# A helical minibinder against 7,8-dihydroneopterin aldolase

The starting design is a 64-residue minibinder that lays two helices against 7,8-dihydroneopterin aldolase, a folate biosynthesis enzyme, here from Bacteroidota. Every structure and effect described below is a computed prediction, and none rests on a binding measurement.

Target sequence: MQITIKLKKMRFYAYHGLLPQERITGNNFVVEIIFTADVARSLESDNVDDTINYAAVYNLVKAEMAKPSRLLEHVAGRIFSKIKASFPEITSLKVALAKLNPPVGGEVDASEVIITDNGHPQL

Starting binder sequence: MTQIEKEILKRYKAIDKFTRTIAEIKASESSSPDLRRFDEEAIEELKENIEYARKDIIKYQKQQ

Here is the predicted structure of the unmutated complex.
Amino acid sequence: MQITIKLKKMRFYAYHGLLPQERITGNNFVVEIIFTADVARSLESDNVDDTINYAAVYNLVKAEMAKPSRLLEHVAGRIFSKIKASFPEITSLKVALAKLNPPVGGEVDASEVIITDNGHPQL
Amino acid sequence: MTQIEKEILKRYKAIDKFTRTIAEIKASESSSPDLRRFDEEAIEELKENIEYARKDIIKYQKQQ
């Protein structure tokens, strides 16, 4: 049995961006994580040790958001890779990273990068 | 607070955050070559951003 878990709309003030001023004045970002894992024991045991620690996932995201990158896909890629490495029981993972009010010369609510592996096992 | 003072404060807050982030990265050093290389690049970019912010503060201070 597999369950899908979502950490919705984690908000960060961070310093990612291609423009030098973005990297020192910062922007608001939203991260959403969706993962699928085999948690049959946690559905039956009511034991927190039989499920993925949501706080650990959040703290991993927070640490990577503090490390600046020029490209949002680079940040999302780091988050994706570190979650997969830290939680090998995850069978599918989606990372969505949005920059709010991006400096694109027009009125745009957000620019968003989404990375997913769709759960295909590595051989 | 004036707009110039707001811009100066914003840059001091960024410098403080970047300095703390450098310390946190160094304390958490990874043994993986790929993770270590990225962390080294992040530290260098944080240092560059600190220097850029300091130069910006000087420019704003001259406008007061």

At one end of the interface, both binder helices meet a target helix that carries Pro20, Gln21, Arg23, Ile24 and Thr25. The binder's Phe18, Asn49, Tyr52, Ala53 and Asp56 gather around target Ile24, while its Arg11, Tyr52 and Asp56 form hydrogen bonds with target Gln21.

Nearby, the binder covers target loops, with Ala14, Lys17 and Phe18 of its first helix against target Tyr15, and Leu46 of its second against target Pro68. At the far end, binder Leu35, Phe38 and Asp39 face a largely basic patch that includes the target's Lys67, Arg78 and Lys82.

## Around the target helix and its neighboring loops

The first variant carries the swap D56Y. In the binder's second helix, Asp56 hydrogen-bonds to target Gln21 and rests against Ile24. Predicted binding is reduced relative to the starting design. The tyrosine finds no lasting partner, and although binder Arg11 and Asn49 gain some packing, Lys10, Phe18 and Phe38 lose some. A short carboxylate probably meets the glutamine's amide at a distance that a bulky ring cannot match.

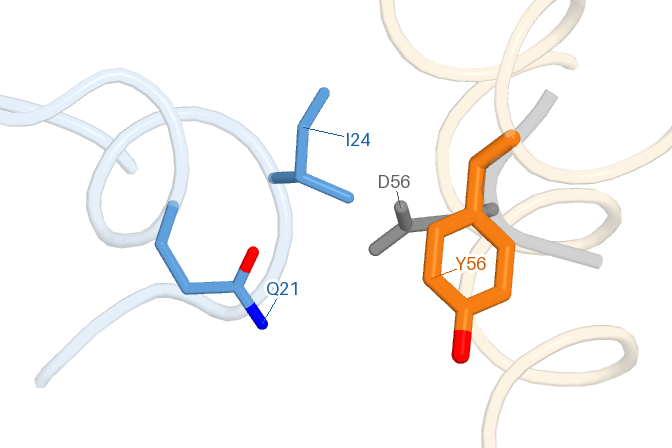
The D56Y swap near target Gln21 and Ile24, with the old side chain in gray, the new one in orange and target residues in blue. In every panel, a dashed line is a polar contact in that particular model; a bond that most other predictions lack is treated as absent in the text.

N49D changes an amide to a carboxylate where the binder's second helix touches target Ile24. This is predicted to weaken binding greatly, and the variant cannot be placed reliably on the target. Since the two side chains are almost the same size, the likely cause is the cost of pulling a charge out of water beside a nonpolar surface.

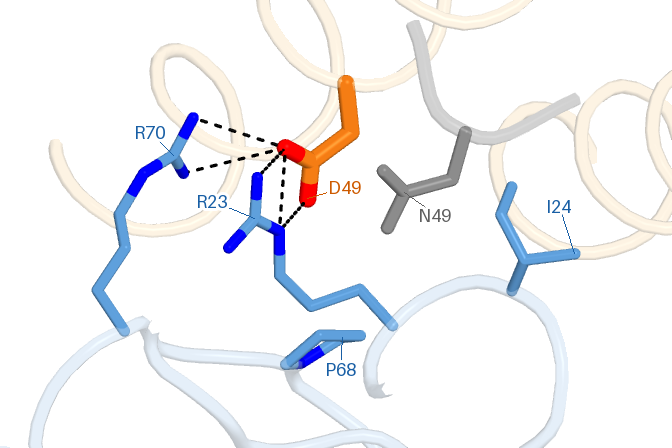
N49D among target Arg23, Ile24, Pro68 and Arg70.

R11H/T21N alters the binder's first helix at Arg11, which hydrogen-bonds to target Gln21, and at Thr21, which lies against target Ala66. Predicted binding is sharply reduced, with no dependable model of the complex. Histidine may be too short to reach the glutamine, and asparagine lacks threonine's methyl group, but the two effects cannot be separated.

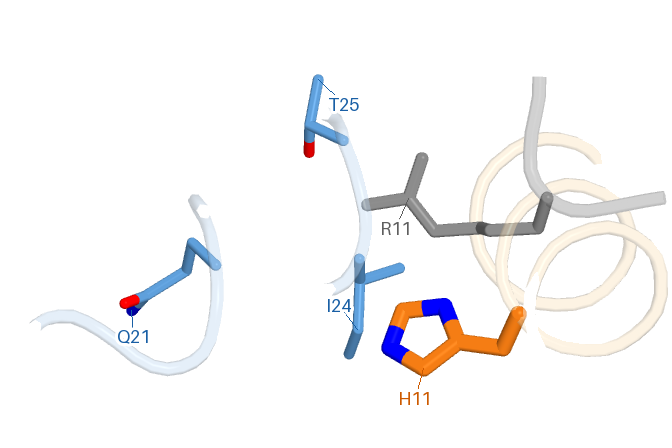
R11H beside target Gln21, Ile24 and Thr25.

In A14M/F38R, the binder gives up Ala14, which sits against target Tyr15, and Phe38, which lies across target Lys67, His74 and Arg78. The pair is predicted to weaken binding severely, leaving the bound arrangement uncertain. Methionine could crowd a close contact, while arginine brings positive charge to an already basic patch. Either or both could be responsible.

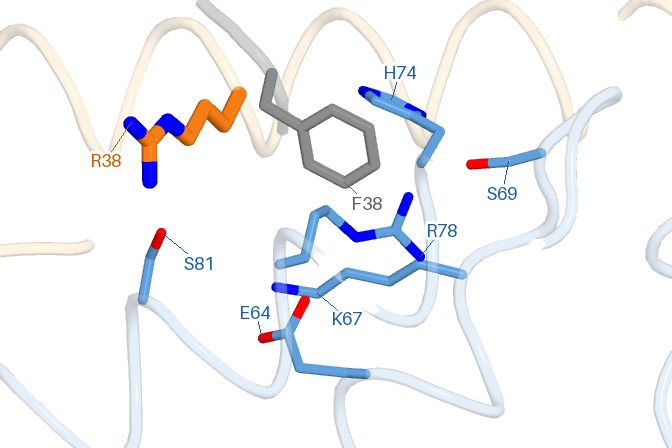
F38R with target Glu64, Lys67, His74 and Arg78.

R11I/A53I puts isoleucine in place of binder Arg11, a partner of target Gln21, and binder Ala53, which touches target Ile24. Predicted binding is greatly reduced, and no trustworthy placement emerges. Isoleucine cannot supply arginine's hydrogen bond, and its branched side chain may not fit where alanine did. The starting design remains the best so far.

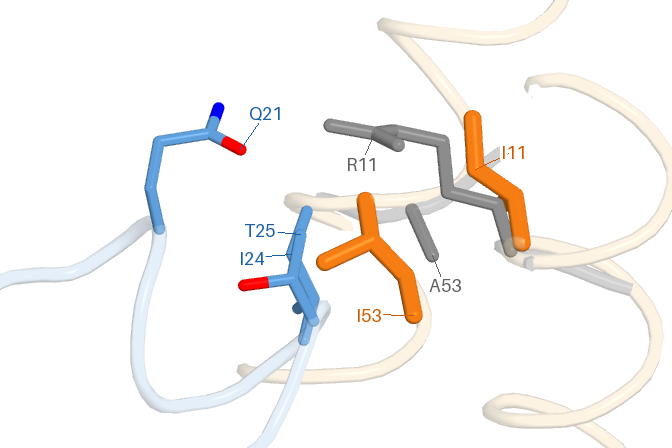
R11I/A53I superimposed on the earlier design's pose, with target Gln21, Ile24 and Thr25.

## The basic patch

F38E places an acid in the binder's second helix, where the phenylalanine ring contacts target Lys67, His74 and Arg78. Predicted binding is improved. Glu38 forms a salt bridge with target Lys82, which apparently outweighs both its closeness to the like-charged target Glu64 and a lost contact between binder Phe18 and target Ile24. A preference for negative charge here would also fit the result of the variant containing F38R. The F38E variant becomes the best design so far, and the swap is carried forward.

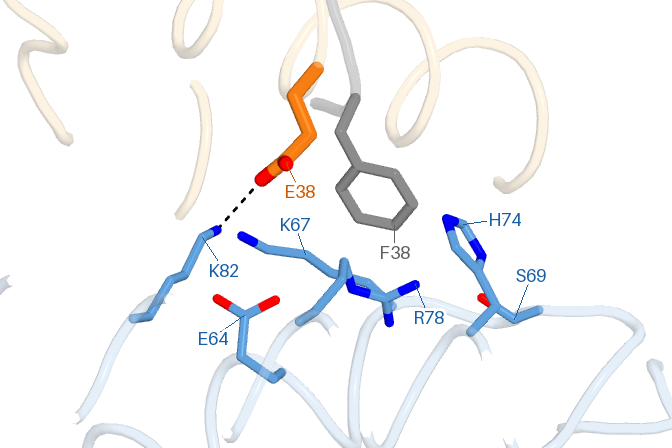
F38E among target Glu64, Lys67, His74, Arg78 and Lys82.

## The central surface: target Ile24, Tyr15 and Pro68

T21K/A53L enlarges two small binder residues, Thr21 against target Ala66 and Ala53 against target Ile24. Compared with the best design so far, predicted binding is much reduced, and the binder has no well-defined position. The lysine might be repelled by target Lys67, or the leucine might be too large for its site.

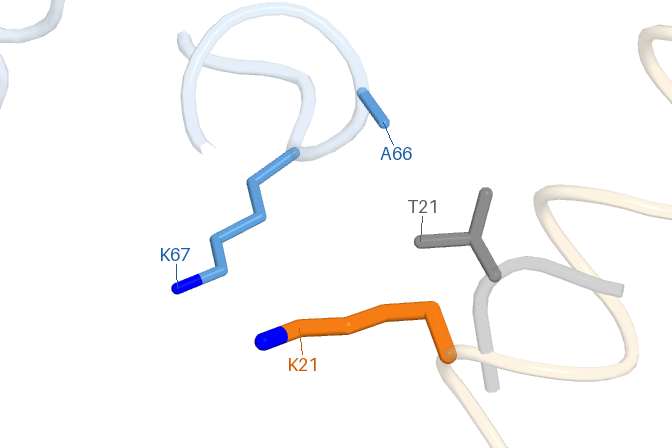
T21K next to target Ala66 and Lys67.

A53L on its own changes the alanine facing target Ile24 and leaves binder Thr21 intact. It is predicted to weaken binding greatly, again without a reliable complex. Leucine is therefore enough to cause a large loss, and the effect of T21K stays unknown. Together with the variant containing A53I, this suggests that the helices approach too closely here for a large side chain, even a hydrophobic one.

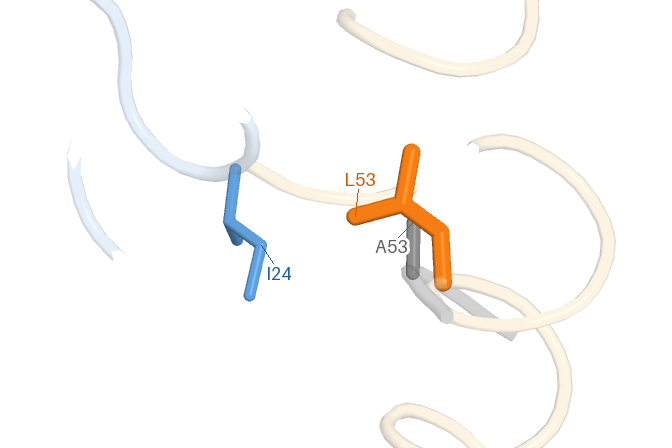
A53L facing target Ile24.

D39A/L46F removes the charge of binder Asp39, which now only grazes target Lys67, and enlarges binder Leu46, which rests on target Pro68. Predicted binding is strongly reduced. The model is too uncertain to show new contacts, so a poorly fitting ring and a lost attraction to the basic patch both remain possible causes.

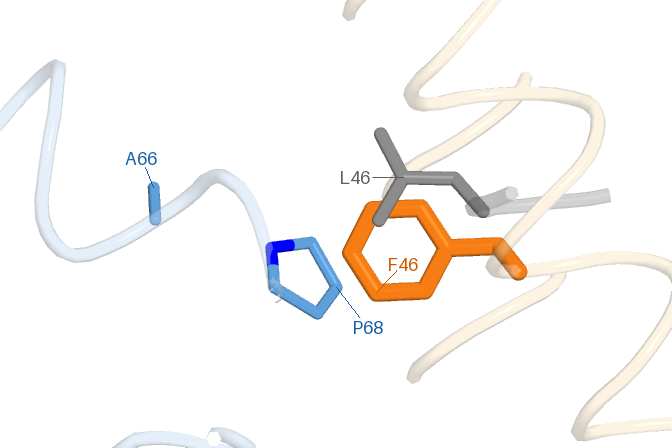
L46F beside target Ala66 and Pro68.

L46G/Y52N shrinks two residues of the binder's second helix. Leu46 covers target Pro68, while Tyr52 lies against target Pro20 and Ile24 and hydrogen-bonds to Gln21. Together the swaps are predicted to weaken binding greatly, and no clear binding mode remains. Both remove nonpolar surface, and glycine may also loosen the helix.

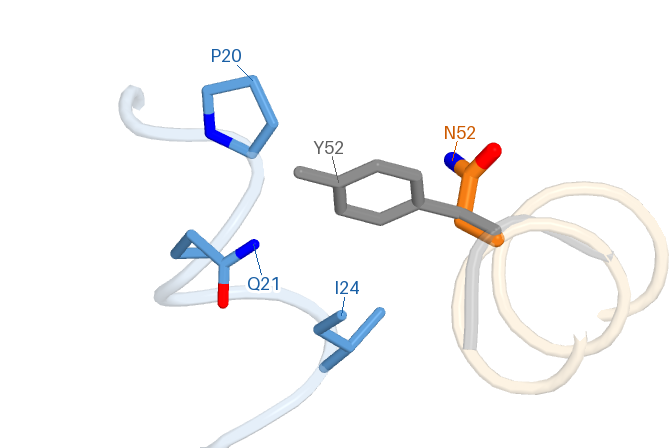
Y52N superimposed on the earlier design's pose, with target Pro20, Gln21 and Ile24.

K17I replaces a lysine in the binder's first helix that hydrogen-bonds to the backbone of target Tyr13. Predicted binding is essentially unchanged. Ile17 leans on target Tyr15 instead, and binder Glu45 gains a salt bridge with target Arg70. The gains seem to balance the loss, and the swap is not kept.

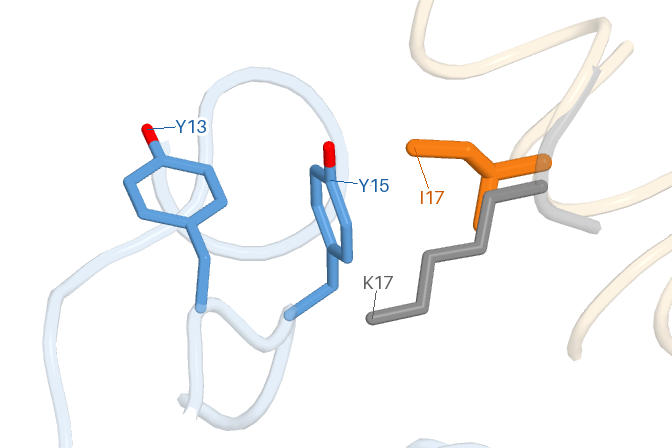
K17I with target Tyr13 and Tyr15.

A14Y puts an aromatic ring where the binder's alanine meets target Tyr15. The result is a large reduction in predicted binding, with no convincing fit to the target. Two tyrosines can stack when space allows, but this site probably has room for little more than a methyl group, a reading consistent with the variant containing A14M.

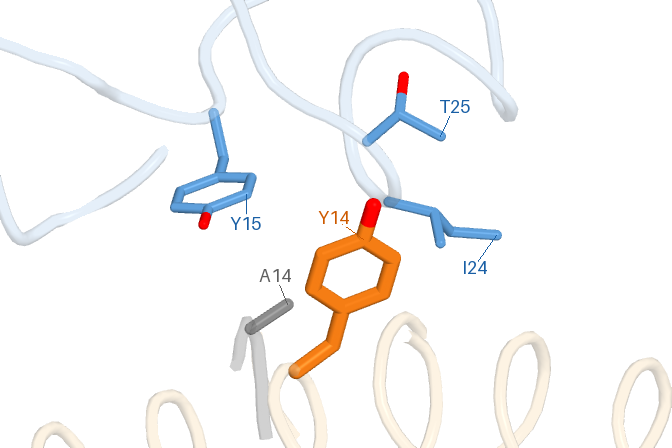
A14Y near target Tyr15, Ile24 and Thr25.

L46V shortens the binder side chain that covers target Pro68 while keeping it hydrophobic. Predicted binding is sharply reduced, and the complex cannot be modelled with confidence. Valine has less reach than leucine and is less favorable in a helix. The site appears to need leucine's particular shape, as the paired variants with phenylalanine and glycine also suggest.

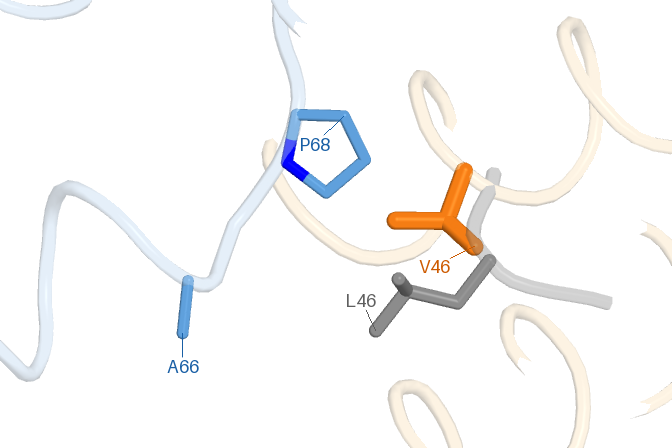
L46V beside target Ala66 and Pro68.

## Around target Gln21 and Arg23

A14P/Y52D changes binder Ala14, against target Tyr15, and binder Tyr52, which contacts target Pro20, Gln21 and Ile24. The combination is predicted to weaken binding greatly. Pro14 still touches target Tyr15 and Asp52 still touches target Ile24, but the tyrosine's other contacts disappear, and binder Asp56 also leaves that isoleucine. Proline may distort the first helix, and aspartate is probably a poor cover for a nonpolar surface; neither swap can be singled out.

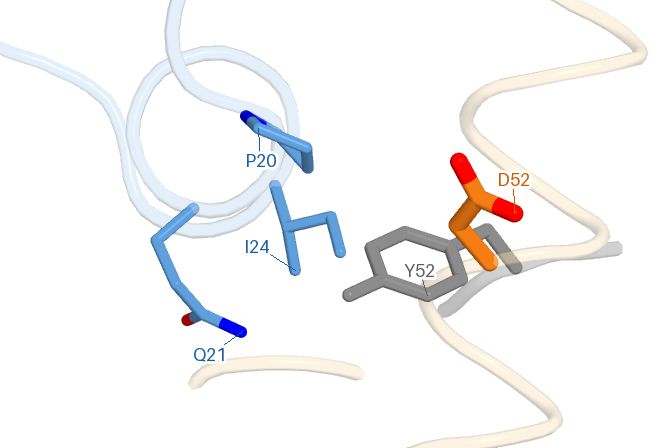
Y52D with target Pro20, Gln21 and Ile24.

R11Y substitutes tyrosine for the binder arginine that hydrogen-bonds to target Gln21. Predicted binding is reduced. Tyr11 keeps that bond and adds packing against target Ile24 and Thr25, yet binder Tyr52 and Asp56 lose their own bonds to the glutamine, and Tyr52 slips off target Pro20. The ring seems to gain its contacts at the expense of its neighbors, whereas flexible arginine can share the site.

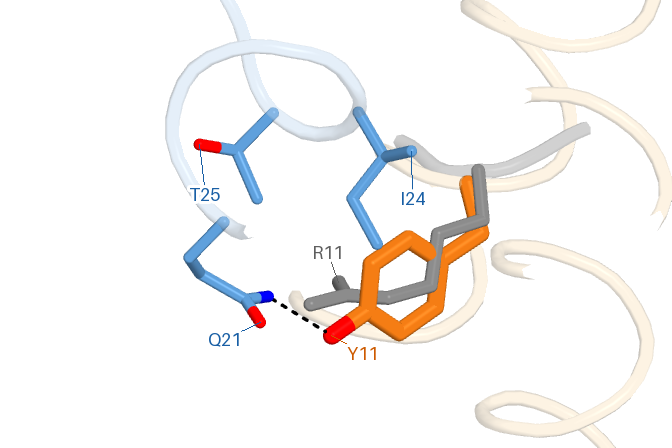
R11Y beside target Gln21, Ile24 and Thr25.

E45I replaces a glutamate in the binder's second helix that only brushes target Arg23, Pro68 and Ser69 in the best design so far. This swap is predicted to weaken binding. Ile45 settles against target Pro68, Ser69 and Arg70, and other contacts appear, including a salt bridge from binder Glu48 to target Arg23. However, binder Ala14, Lys17 and Thr21 lose contacts with the target loops, suggesting that a closer fit of the second helix shifts the first out of place.

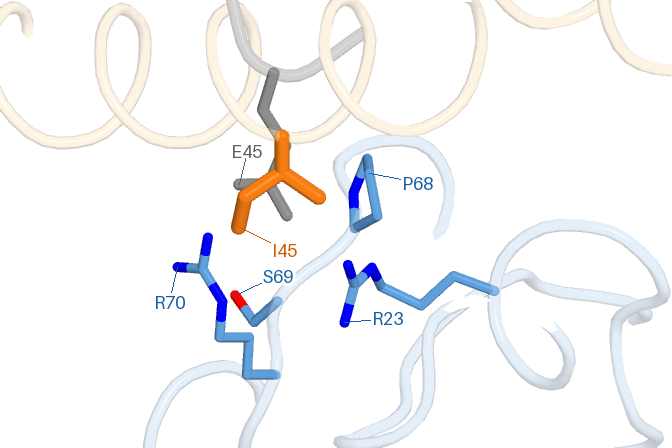
E45I among target Arg23, Pro68, Ser69 and Arg70.

N49L exchanges binder Asn49, now in only light contact with target Arg23, Ile24 and Pro68, for a nonpolar residue of similar size. It is predicted to strengthen binding. Leu49 fits against all of these, while binder Ala14 gains contact with target Ile24 and binder Phe18 with target Pro68. Binder Lys17 loses its hydrogen bond, and Glu38 no longer lies close to target Glu64.

Aspartate, asparagine and leucine thus form a series at binder position 49, in which predicted binding improves as polarity falls. The site is probably a hydrophobic hollow, with the aliphatic stem of target Arg23 forming one wall. N49L joins F38E in the best design so far.

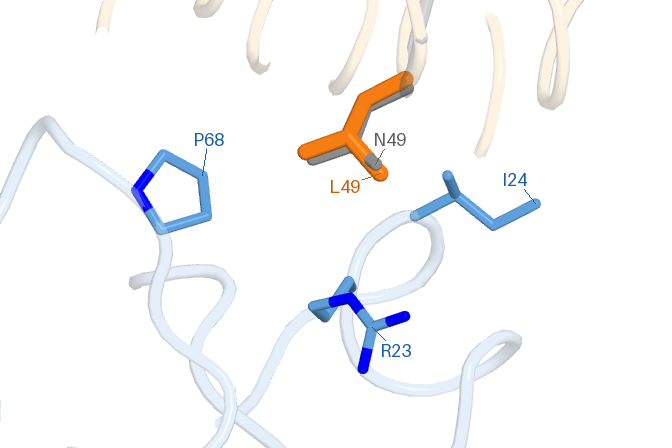
N49L with target Arg23, Ile24 and Pro68.

## Target Tyr15 and the helix bearing Lys82

K17A/L35W trims binder Lys17, now resting on target Tyr15, and enlarges binder Leu35, which at this stage has no consistent contact with the target. Predicted binding is improved. Trp35 lies against target Lys82 and Ala85, Ala17 hardly reaches target Tyr15, and binder Asp39 regains its salt bridge with target Lys67. The broad indole plausibly spans a gap that leucine left open, although neither swap is tested alone. Both are carried forward.

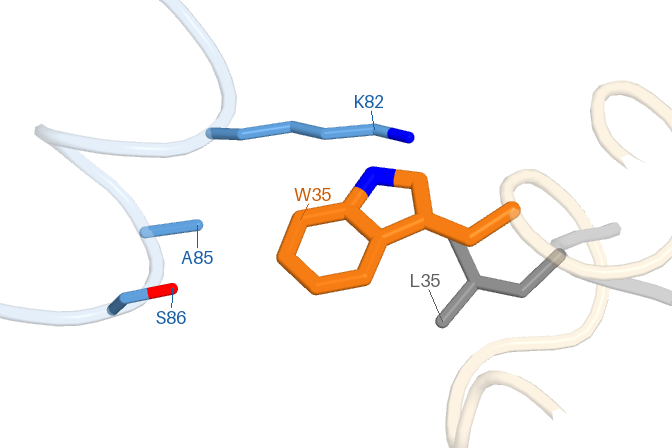
L35W beside target Lys82, Ala85 and Ser86.

F18Q introduces a polar amide into the binder's first helix, where phenylalanine contacts target Tyr15 and Pro68. Predicted binding is greatly reduced, and the binder's placement becomes uncertain. The ring probably provides a nonpolar bridge between the two target loops that glutamine cannot reproduce, so Phe18 stays.

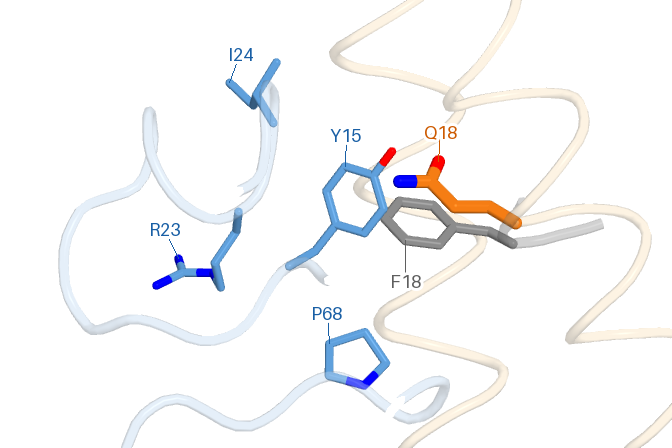
F18Q among target Tyr15, Arg23, Ile24 and Pro68.

## The interface as a whole

The best design overall is K17A/L35W/F38E/N49L. Its predicted binding is greatly improved over that of the starting design, and its interface is modelled with confidence.

Final binder sequence: MTQIEKEILKRYKAIDAFTRTIAEIKASESSSPDWRREDEEAIEELKELIEYARKDIIKYQKQQ

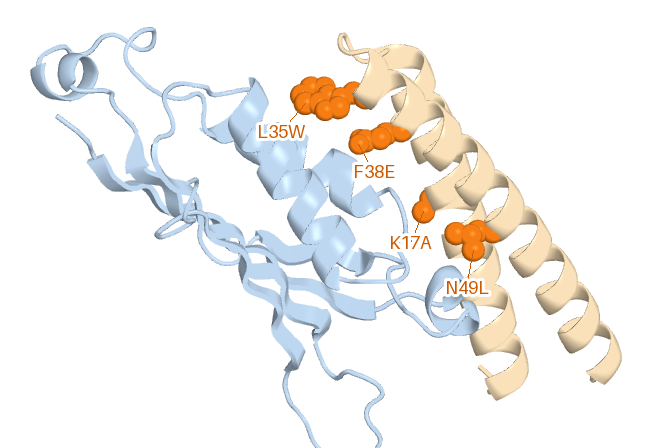
The whole final complex, with the target in pale blue, the binder in pale orange and the side chains changed by K17A/L35W/F38E/N49L as orange spheres.

The predictions favor a closely fitted nonpolar center, with binder Phe18, Leu46 and Leu49 covering target Tyr15, Ile24 and Pro68, and small alanines at binder positions 14 and 53 allowing a close approach. At one end, they favor keeping binder Arg11, Tyr52 and Asp56 as hydrogen-bonding partners for target Gln21. At the other, they favor acids at binder positions 38 and 39, facing target Lys82 and Lys67, with direct support only for position 38. Tryptophan at binder position 35 is favored in combination with alanine at 17, a position that appears tolerant of change.

The binder changes to avoid, by these predictions, are bulk at 14 or 53, a polar residue at 18, a shorter side chain at 46 and an acid at 49. Tyrosine at 11 or 56 and isoleucine at 45 are also disfavored. Added packing appears to help only when it leaves the surrounding interface largely intact.